Client: What surface does this antibody cover on its target, a possible Fe-S protein from Actinomycetes?

Target sequence: MPPSMKSRTVVARVDELPPGSMTVVPVGKFGVGVYNIDGTYSAIANYCPHRGGPMCVGQLTGETTAGAAPYSQVFSRQNEFIKCPWHGWEFELASGQAAAANVRVRTYEVVVEDGDVILLGA

Starting antibody Fv: VH: QVQLVQSGAEVKKPGSSVKVSCKASGGTSRFALISWVRQAPGQGLEYLGYIFPAWDFPNYNEKFKGRVTITADKSTSTAYMELSSLRSEDTAVYYCARFVFPFLRGSEDVIVWGQGTMVTVSS VL: DVVMTQSPLSLPVTLGQPASISCRSSQSLLDSSGDNYLNWFQQRPGQSPRRLIYKASNRASGVPDRFSGSGSGTDFTLKISRVEAEDVGVYYCMQNYDGLWTFGQGTKLEIK

Folding the sequences together gives this model.
Amino acid sequence: MPPSMKSRTVVARVDELPPGSMTVVPVGKFGVGVYNIDGTYSAIANYCPHRGGPMCVGQLTGETTAGAAPYSQVFSRQNEFIKCPWHGWEFELASGQAAAANVRVRTYEVVVEDGDVILLGA
Amino acid sequence: QVQLVQSGAEVKKPGSSVKVSCKASGGTSRFALISWVRQAPGQGLEYLGYIFPAWDFPNYNEKFKGRVTITADKSTSTAYMELSSLRSEDTAVYYCARFVFPFLRGSEDVIVWGQGTMVTVSS
Amino acid sequence: DVVMTQSPLSLPVTLGQPASISCRSSQSLLDSSGDNYLNWFQQRPGQSPRRLIYKASNRASGVPDRFSGSGSGTDFTLKISRVEAEDVGVYYCMQNYDGLWTFGQGTKLEIK
């Protein structure tokens, strides 16, 4: 569906959502978290697909994956993931892809028009 | 610094209901939840459930489902716990606790407890 | 349901001596990022609970360094290096892995 035909929700003025910040938009039952990370907007559902935890109260983080050596771990990509507060699952903000499982959280397109940050298709 | 102030002690008859309030002062956060915990005389801590006031989203310990209702009034920064069909076994001090999830990795989550509300159920 | 089991349930200690409290969870509390969802609380007589340790091993703000936590997965320990008179009370472990909390039975620490 083209962006012009999707539902449109004004999230904030651009200066009200500066880099390094987020807000939760009250659309749908659980809401949608809208993040500005280094000037890039991402929007992700406030519902963890694991057991329904409140995704968007989770910490901005990176991902932790298995290292090359037995029993080792690698941490990378700080600020690209959100960690669900219930069980610690880490999801990429841009895609909704879980770091360590084949599962995805719904994401949404965000556009800026005339100084407004706009959430599409929620 | 956030403080939680609970409503005063209550004496109730079996079969009735009680509603305890928990008012937060200082600081606000959409990352907060309010939990309810009780402690019968001489006994340990027992969890009742929580609410996220920002989304009006409660969840309950299965043991108390059907008897407990947790609500919040964002305009007054007050959460409520109502327990119905009271029995003598429900005699306890009822606590609220405010848990705030940190935004940044490595930060301490914050928890603050209310002073407790004694609820006595007797004939 | 997660079951939290503490031992001992009663702990008489001589002032100045160390104390150790064990907590066992029926399920692992360790997530994939290395965090353990295990907390320790102290409840002094007549007071509300106070958190001592979060994420198994981190001292909460304002807690004296004589308190330490250790362990991972299912087995956890709270230690007090030198017990002081003000340490009298009941100590609880608590899991918050699944959003709903579960407390251990409590350990009553007394000065003998």

Consultant: It covers a largely hydrophobic patch of strands and loops around target Met22, Val57 and Trp86, bordered by Lys83 and His87. Numbering is sequential along each chain. All structures and binding effects here are computed predictions, not experimental measurements.

Client: Is binding preserved in the light-chain tyrosine 97 to threonine variant?

Consultant: No, predicted binding is greatly reduced. The tyrosine lies against target His87 and hydrogen-bonds to it through its backbone. The variant has no reliable modelled placement, so I can only infer that threonine is too short to cover the histidine.

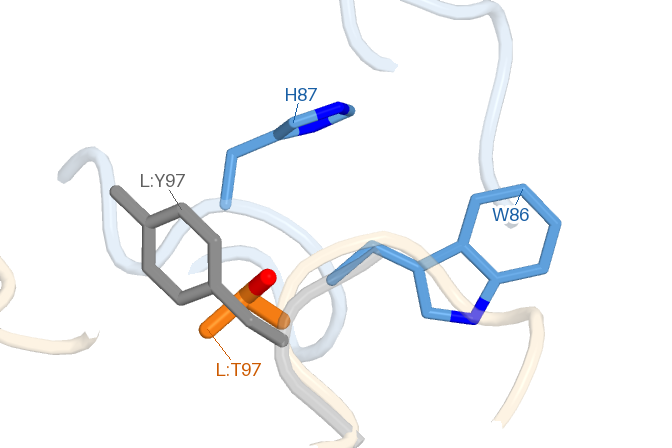
Light-chain tyrosine 97 to threonine, with the old side chain gray, the new one orange, and target Trp86 and His87 blue. Each close-up shows one of several predicted models, with close polar atoms joined by dashes; some don't hold up in repeat predictions, and the text doesn't count them.

Client: Does the heavy-chain tyrosine 50 to phenylalanine variant retain less affinity than the baseline?

Consultant: No, predicted affinity is about the same, and the baseline stays. Either ring rests against target Trp86, suggesting the hydroxyl adds little.

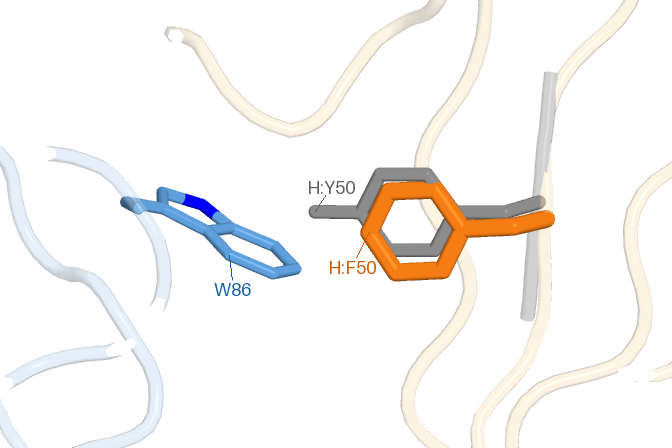
Heavy-chain tyrosine 50 to phenylalanine, with target Trp86.

Client: Tell me what heavy-chain phenylalanine 31 to valine does to affinity.

Consultant: It raises predicted affinity greatly and becomes the baseline. Valine keeps the contact with target Val57 but gives up Met22. Heavy-chain Trp55 gains target Pro26 and Phe30, and heavy-chain Phe57 gains target Lys29, although light-chain Tyr97 loses its backbone hydrogen bond. Removing the rigid ring may let the neighbouring loop settle closer.

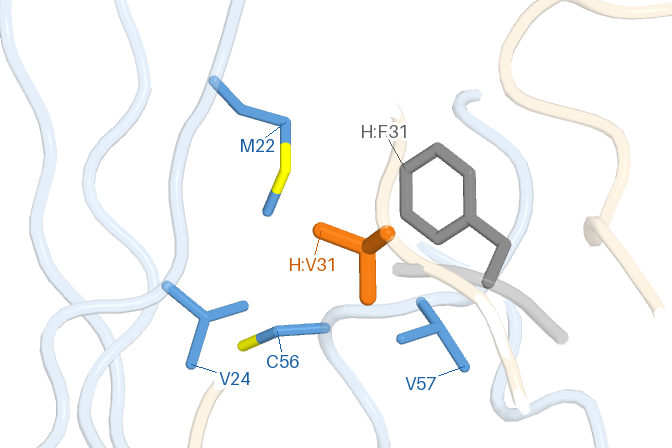
Heavy-chain phenylalanine 31 to valine, with target Met22, Val24, Cys56 and Val57.

Client: How would heavy-chain phenylalanine 52 to arginine, with light-chain aspartate 35 to isoleucine, change the interaction?

Consultant: They would weaken it severely, by prediction. The phenylalanine sits against target Pro54, Val57 and Trp86, and the aspartate forms a salt bridge with target Lys83. No dependable complex emerges for the variant. Burying a charge or losing the bridge could each hurt, but their effects can't be separated.

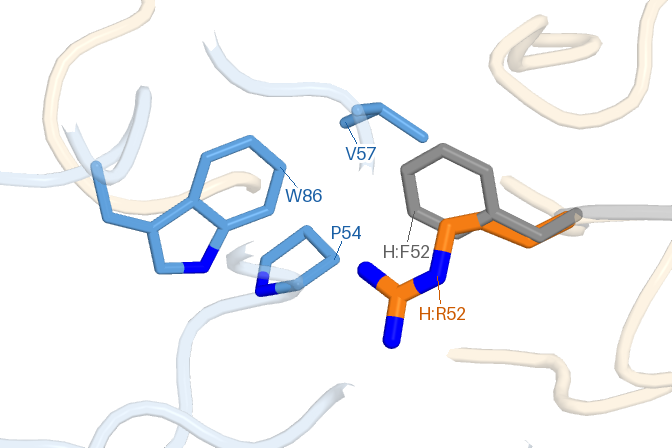
Heavy-chain phenylalanine 52 to arginine, laid onto the earlier design's pose, with target Pro54, Val57 and Trp86.

Client: Is heavy-chain phenylalanine 57 to valine, with light-chain glycine 99 to alanine, likely to strengthen binding?

Consultant: No, the pair is predicted to weaken it sharply. Phenylalanine covers target Lys29 and Phe30, whereas valine only grazes Lys29. Alanine presses on target Trp86, which glycine hardly reaches, while heavy-chain Phe52 and Phe101 lose that residue. Either the missing ring or crowding by the new methyl could be responsible.

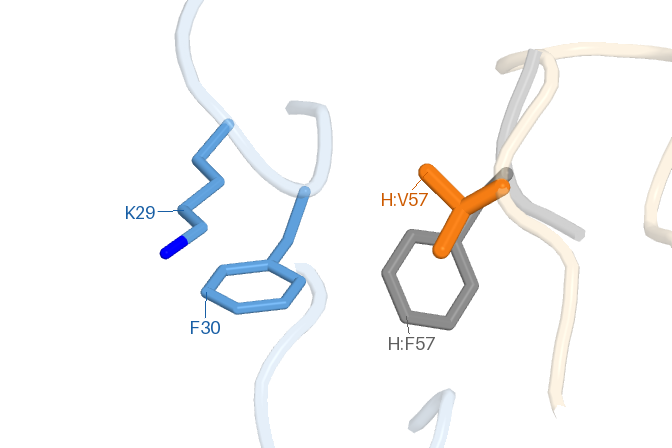
Heavy-chain phenylalanine 57 to valine, with target Lys29 and Phe30.

Client: Is binding preserved with heavy-chain tryptophan 55 to phenylalanine?

Consultant: No, modelled binding falls steeply. Tryptophan spans target Val24, Pro26, Phe30, Asn46, Pro54 and Val57. Phenylalanine keeps only Val24, Asn46 and Val57, so one ring seems too small for this broad patch.

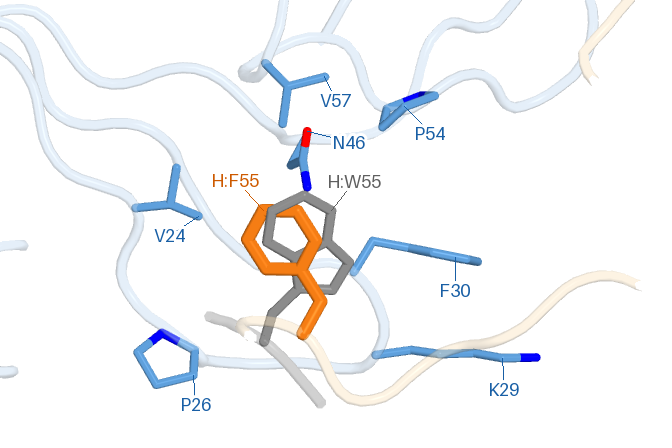
Heavy-chain tryptophan 55 to phenylalanine, with target Val24, Pro26, Phe30, Asn46, Pro54 and Val57.

Client: Does the light-chain aspartate 31 to threonine variant retain less affinity than the baseline?

Consultant: No, it is predicted to hold more, and becomes the baseline. Threonine stays against target His87 but gives up Gly88 and a salt bridge to Lys83. Light-chain Ser33 also loses that lysine, while light-chain Tyr97 regains its backbone hydrogen bond to target His87. These contacts don't readily explain the gain.

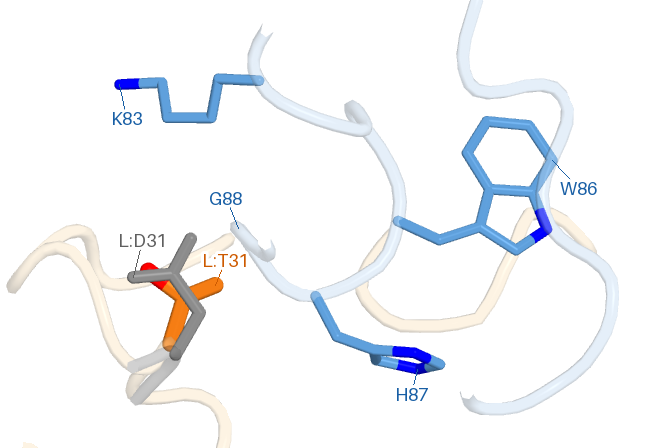
Light-chain aspartate 31 to threonine, with target Lys83, Trp86, His87 and Gly88.

Client: Tell me what heavy-chain arginine 30 to serine, with heavy-chain valine 31 to arginine, does to affinity.

Consultant: The pair raises computed affinity, and both mutations carry forward. At position 30, arginine only skims the target, whereas serine nestles against target Thr23 and Val24, hydrogen-bonding to Thr23 and the Val24 backbone. At 31, arginine keeps valine's contact with target Val57, adds Met22, and hydrogen-bonds to the backbone of Cys56, Val57 and Gly58. Its flexible stem and multiple donors plausibly suit a greasy surface edged with carbonyls, though neither mutation can take sole credit.

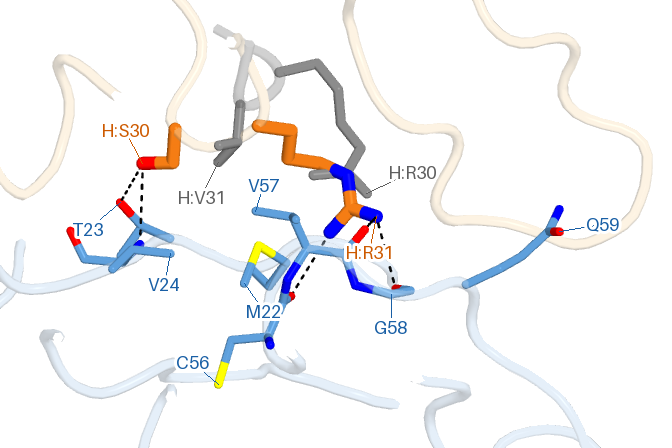
Heavy-chain arginine 30 to serine and valine 31 to arginine, with target Met22 to Val24 and Cys56 to Gln59.

Client: How would heavy-chain tryptophan 55 to glutamine change the interaction?

Consultant: It would be expected to weaken it. Of the patch under tryptophan, glutamine keeps only target Val24, and light-chain Lys55 ends up near the like-charged target Lys83. A slim polar side chain is probably a poor cover for this hydrophobic surface.

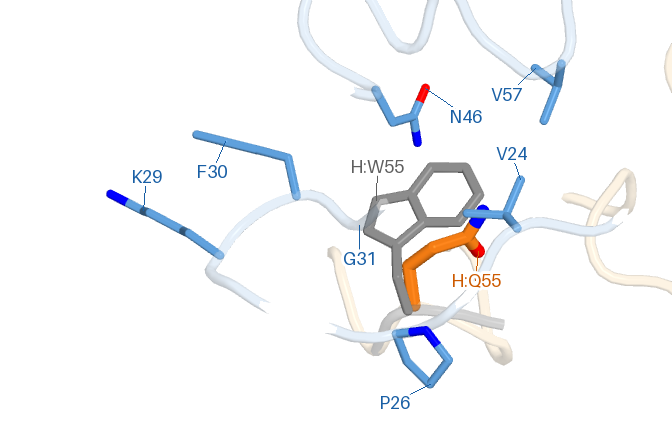
Heavy-chain tryptophan 55 to glutamine, with target Val24, Pro26, Phe30 and Val57.

Client: Is light-chain serine 33 to glycine likely to strengthen binding?

Consultant: No, it is predicted to be about neutral, so serine stays. In this baseline serine leans on target Lys83, which glycine scarcely reaches. That contact appears dispensable.

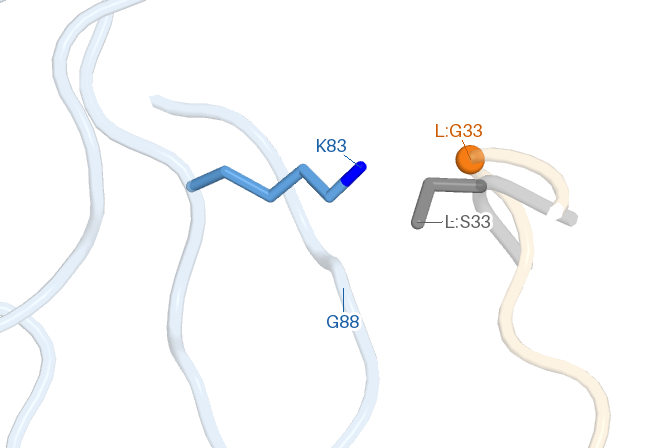
Light-chain serine 33 to glycine, with target Lys83 and Gly88.

Client: Is binding preserved in the light-chain tyrosine 37 to methionine variant?

Consultant: Yes, predicted binding is essentially preserved, and the baseline stands. Tyrosine contacts target Pro85 and Trp86 and hydrogen-bonds to the Pro85 backbone, while methionine merely brushes Pro85. The contacts don't explain why this costs so little.

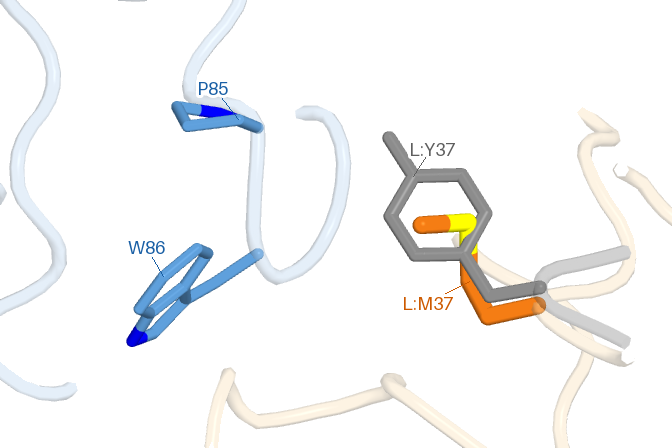
Light-chain tyrosine 37 to methionine, with target Pro85 and Trp86.

Client: Does the variant with heavy-chain arginine 31 to phenylalanine and heavy-chain phenylalanine 52 to histidine retain less affinity?

Consultant: Yes, it is predicted to retain far less, and it can't be placed reliably on the target. A phenyl ring cannot donate hydrogen bonds as arginine does, and histidine brings polarity to target Pro54, Val57 and Trp86. Either mutation might be to blame.

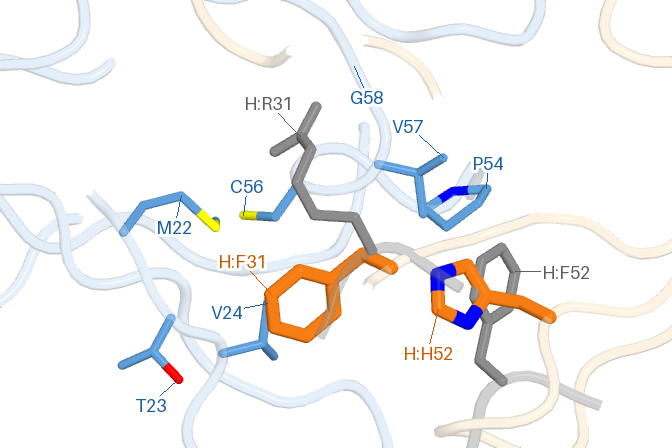
Heavy-chain arginine 31 to phenylalanine and phenylalanine 52 to histidine, with target Met22, Pro54, Cys56, Val57 and Gly58.

Client: Tell me what heavy-chain arginine 31 to lysine does to affinity.

Consultant: It lowers predicted affinity. Lysine still lies against target Met22 and Val57 and bonds to the backbone of Val57 and Gly58, but misses Cys56. Since the charge is unchanged, arginine's wider spread of donors probably matters.

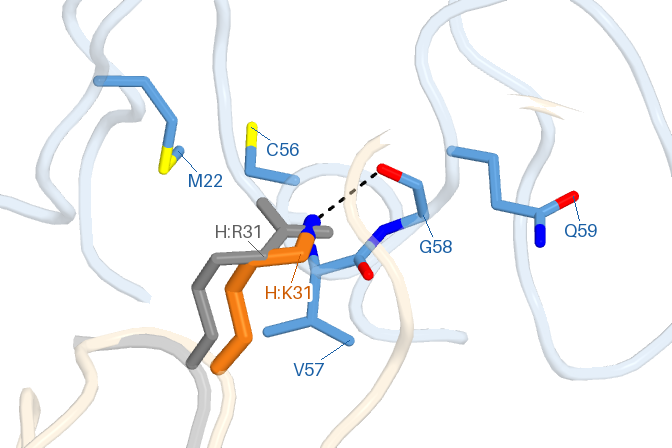
Heavy-chain arginine 31 to lysine, with target Met22 and Cys56 to Gln59.

Client: How would heavy-chain tryptophan 55 to phenylalanine change the interaction on the present baseline?

Consultant: It would weaken the modelled interaction here too. Phenylalanine holds target Val24, Pro54 and Val57 but again loses Pro26 and Phe30, suggesting that tryptophan's reach counts. Heavy-chain Ser30 also loses its hydrogen bond to target Thr23.

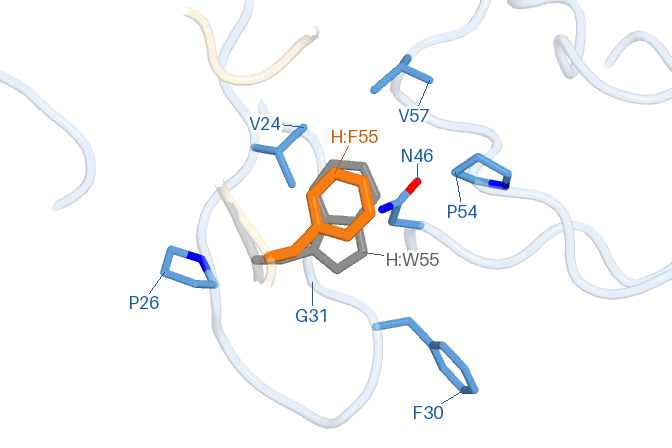
Heavy-chain tryptophan 55 to phenylalanine, with target Val24, Pro26, Phe30, Pro54 and Val57.

Client: Is light-chain tyrosine 97 to methionine likely to strengthen binding?

Consultant: No, the prediction is roughly neutral, so tyrosine stays. Both side chains rest on target His87, so given the threonine result, length may matter more than aromaticity. Heavy-chain Ser30 loses its bond to target Thr23 here as well, at no evident cost.

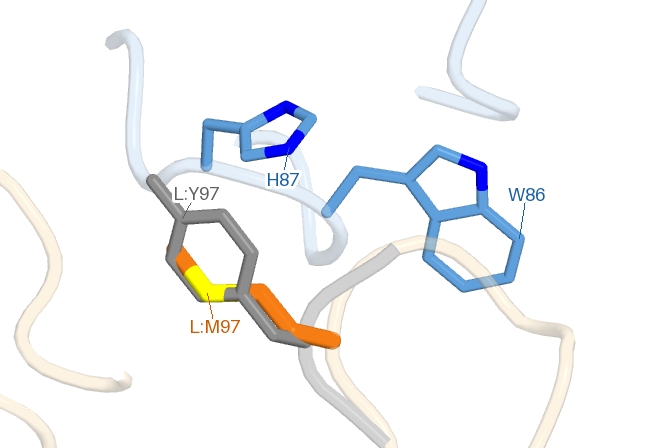
Light-chain tyrosine 97 to methionine, with target Trp86 and His87.

Client: Which design is best overall?

Consultant: The one carrying heavy-chain arginine 30 to serine, heavy-chain phenylalanine 31 to arginine and light-chain aspartate 31 to threonine. Its predicted binding is far better than the starting design's, and its interface is modelled with confidence.

Final design: VH: QVQLVQSGAEVKKPGSSVKVSCKASGGTSSRALISWVRQAPGQGLEYLGYIFPAWDFPNYNEKFKGRVTITADKSTSTAYMELSSLRSEDTAVYYCARFVFPFLRGSEDVIVWGQGTMVTVSS VL: DVVMTQSPLSLPVTLGQPASISCRSSQSLLTSSGDNYLNWFQQRPGQSPRRLIYKASNRASGVPDRFSGSGSGTDFTLKISRVEAEDVGVYYCMQNYDGLWTFGQGTKLEIK

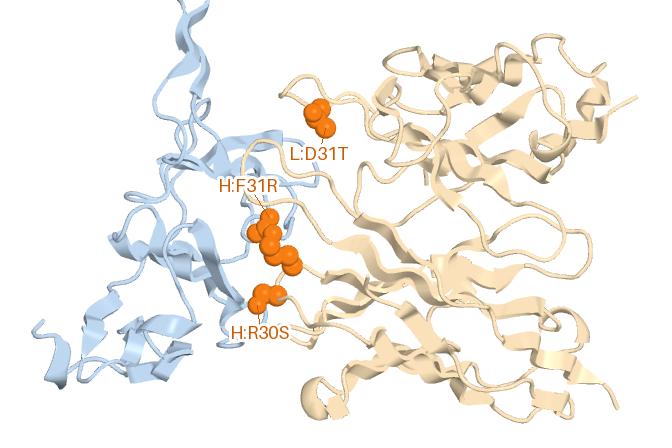
The final complex, with the target pale blue, the binder pale orange, and side chains that differ from the start as orange spheres.

Client: What does this target want from a binder?

Consultant: The predictions favor broad aromatic cover from heavy-chain Trp55, reaching target Pro26 and Phe30. They also favor arginine at heavy-chain 31, bonding to the target backbone from Cys56 to Gly58, paired with serine at 30. Beside target His87, they prefer threonine to aspartate at light-chain 31, and a long side chain at light-chain 97.

Heavy-chain Phe52 and Phe57 and light-chain Asp35 and Gly99 look worth keeping, though the evidence comes from paired mutations. Heavy-chain Phe101 and Phe103 supply further hydrophobic contact, but no variant tests them. Heavy-chain 50 and light-chain 33 and 37 tolerate the substitutions tried.

The predictions argue against a smaller side chain at heavy-chain 55, phenylalanine or lysine at heavy-chain 31, threonine at light-chain 97 and, less certainly, polar residues at heavy-chain 52.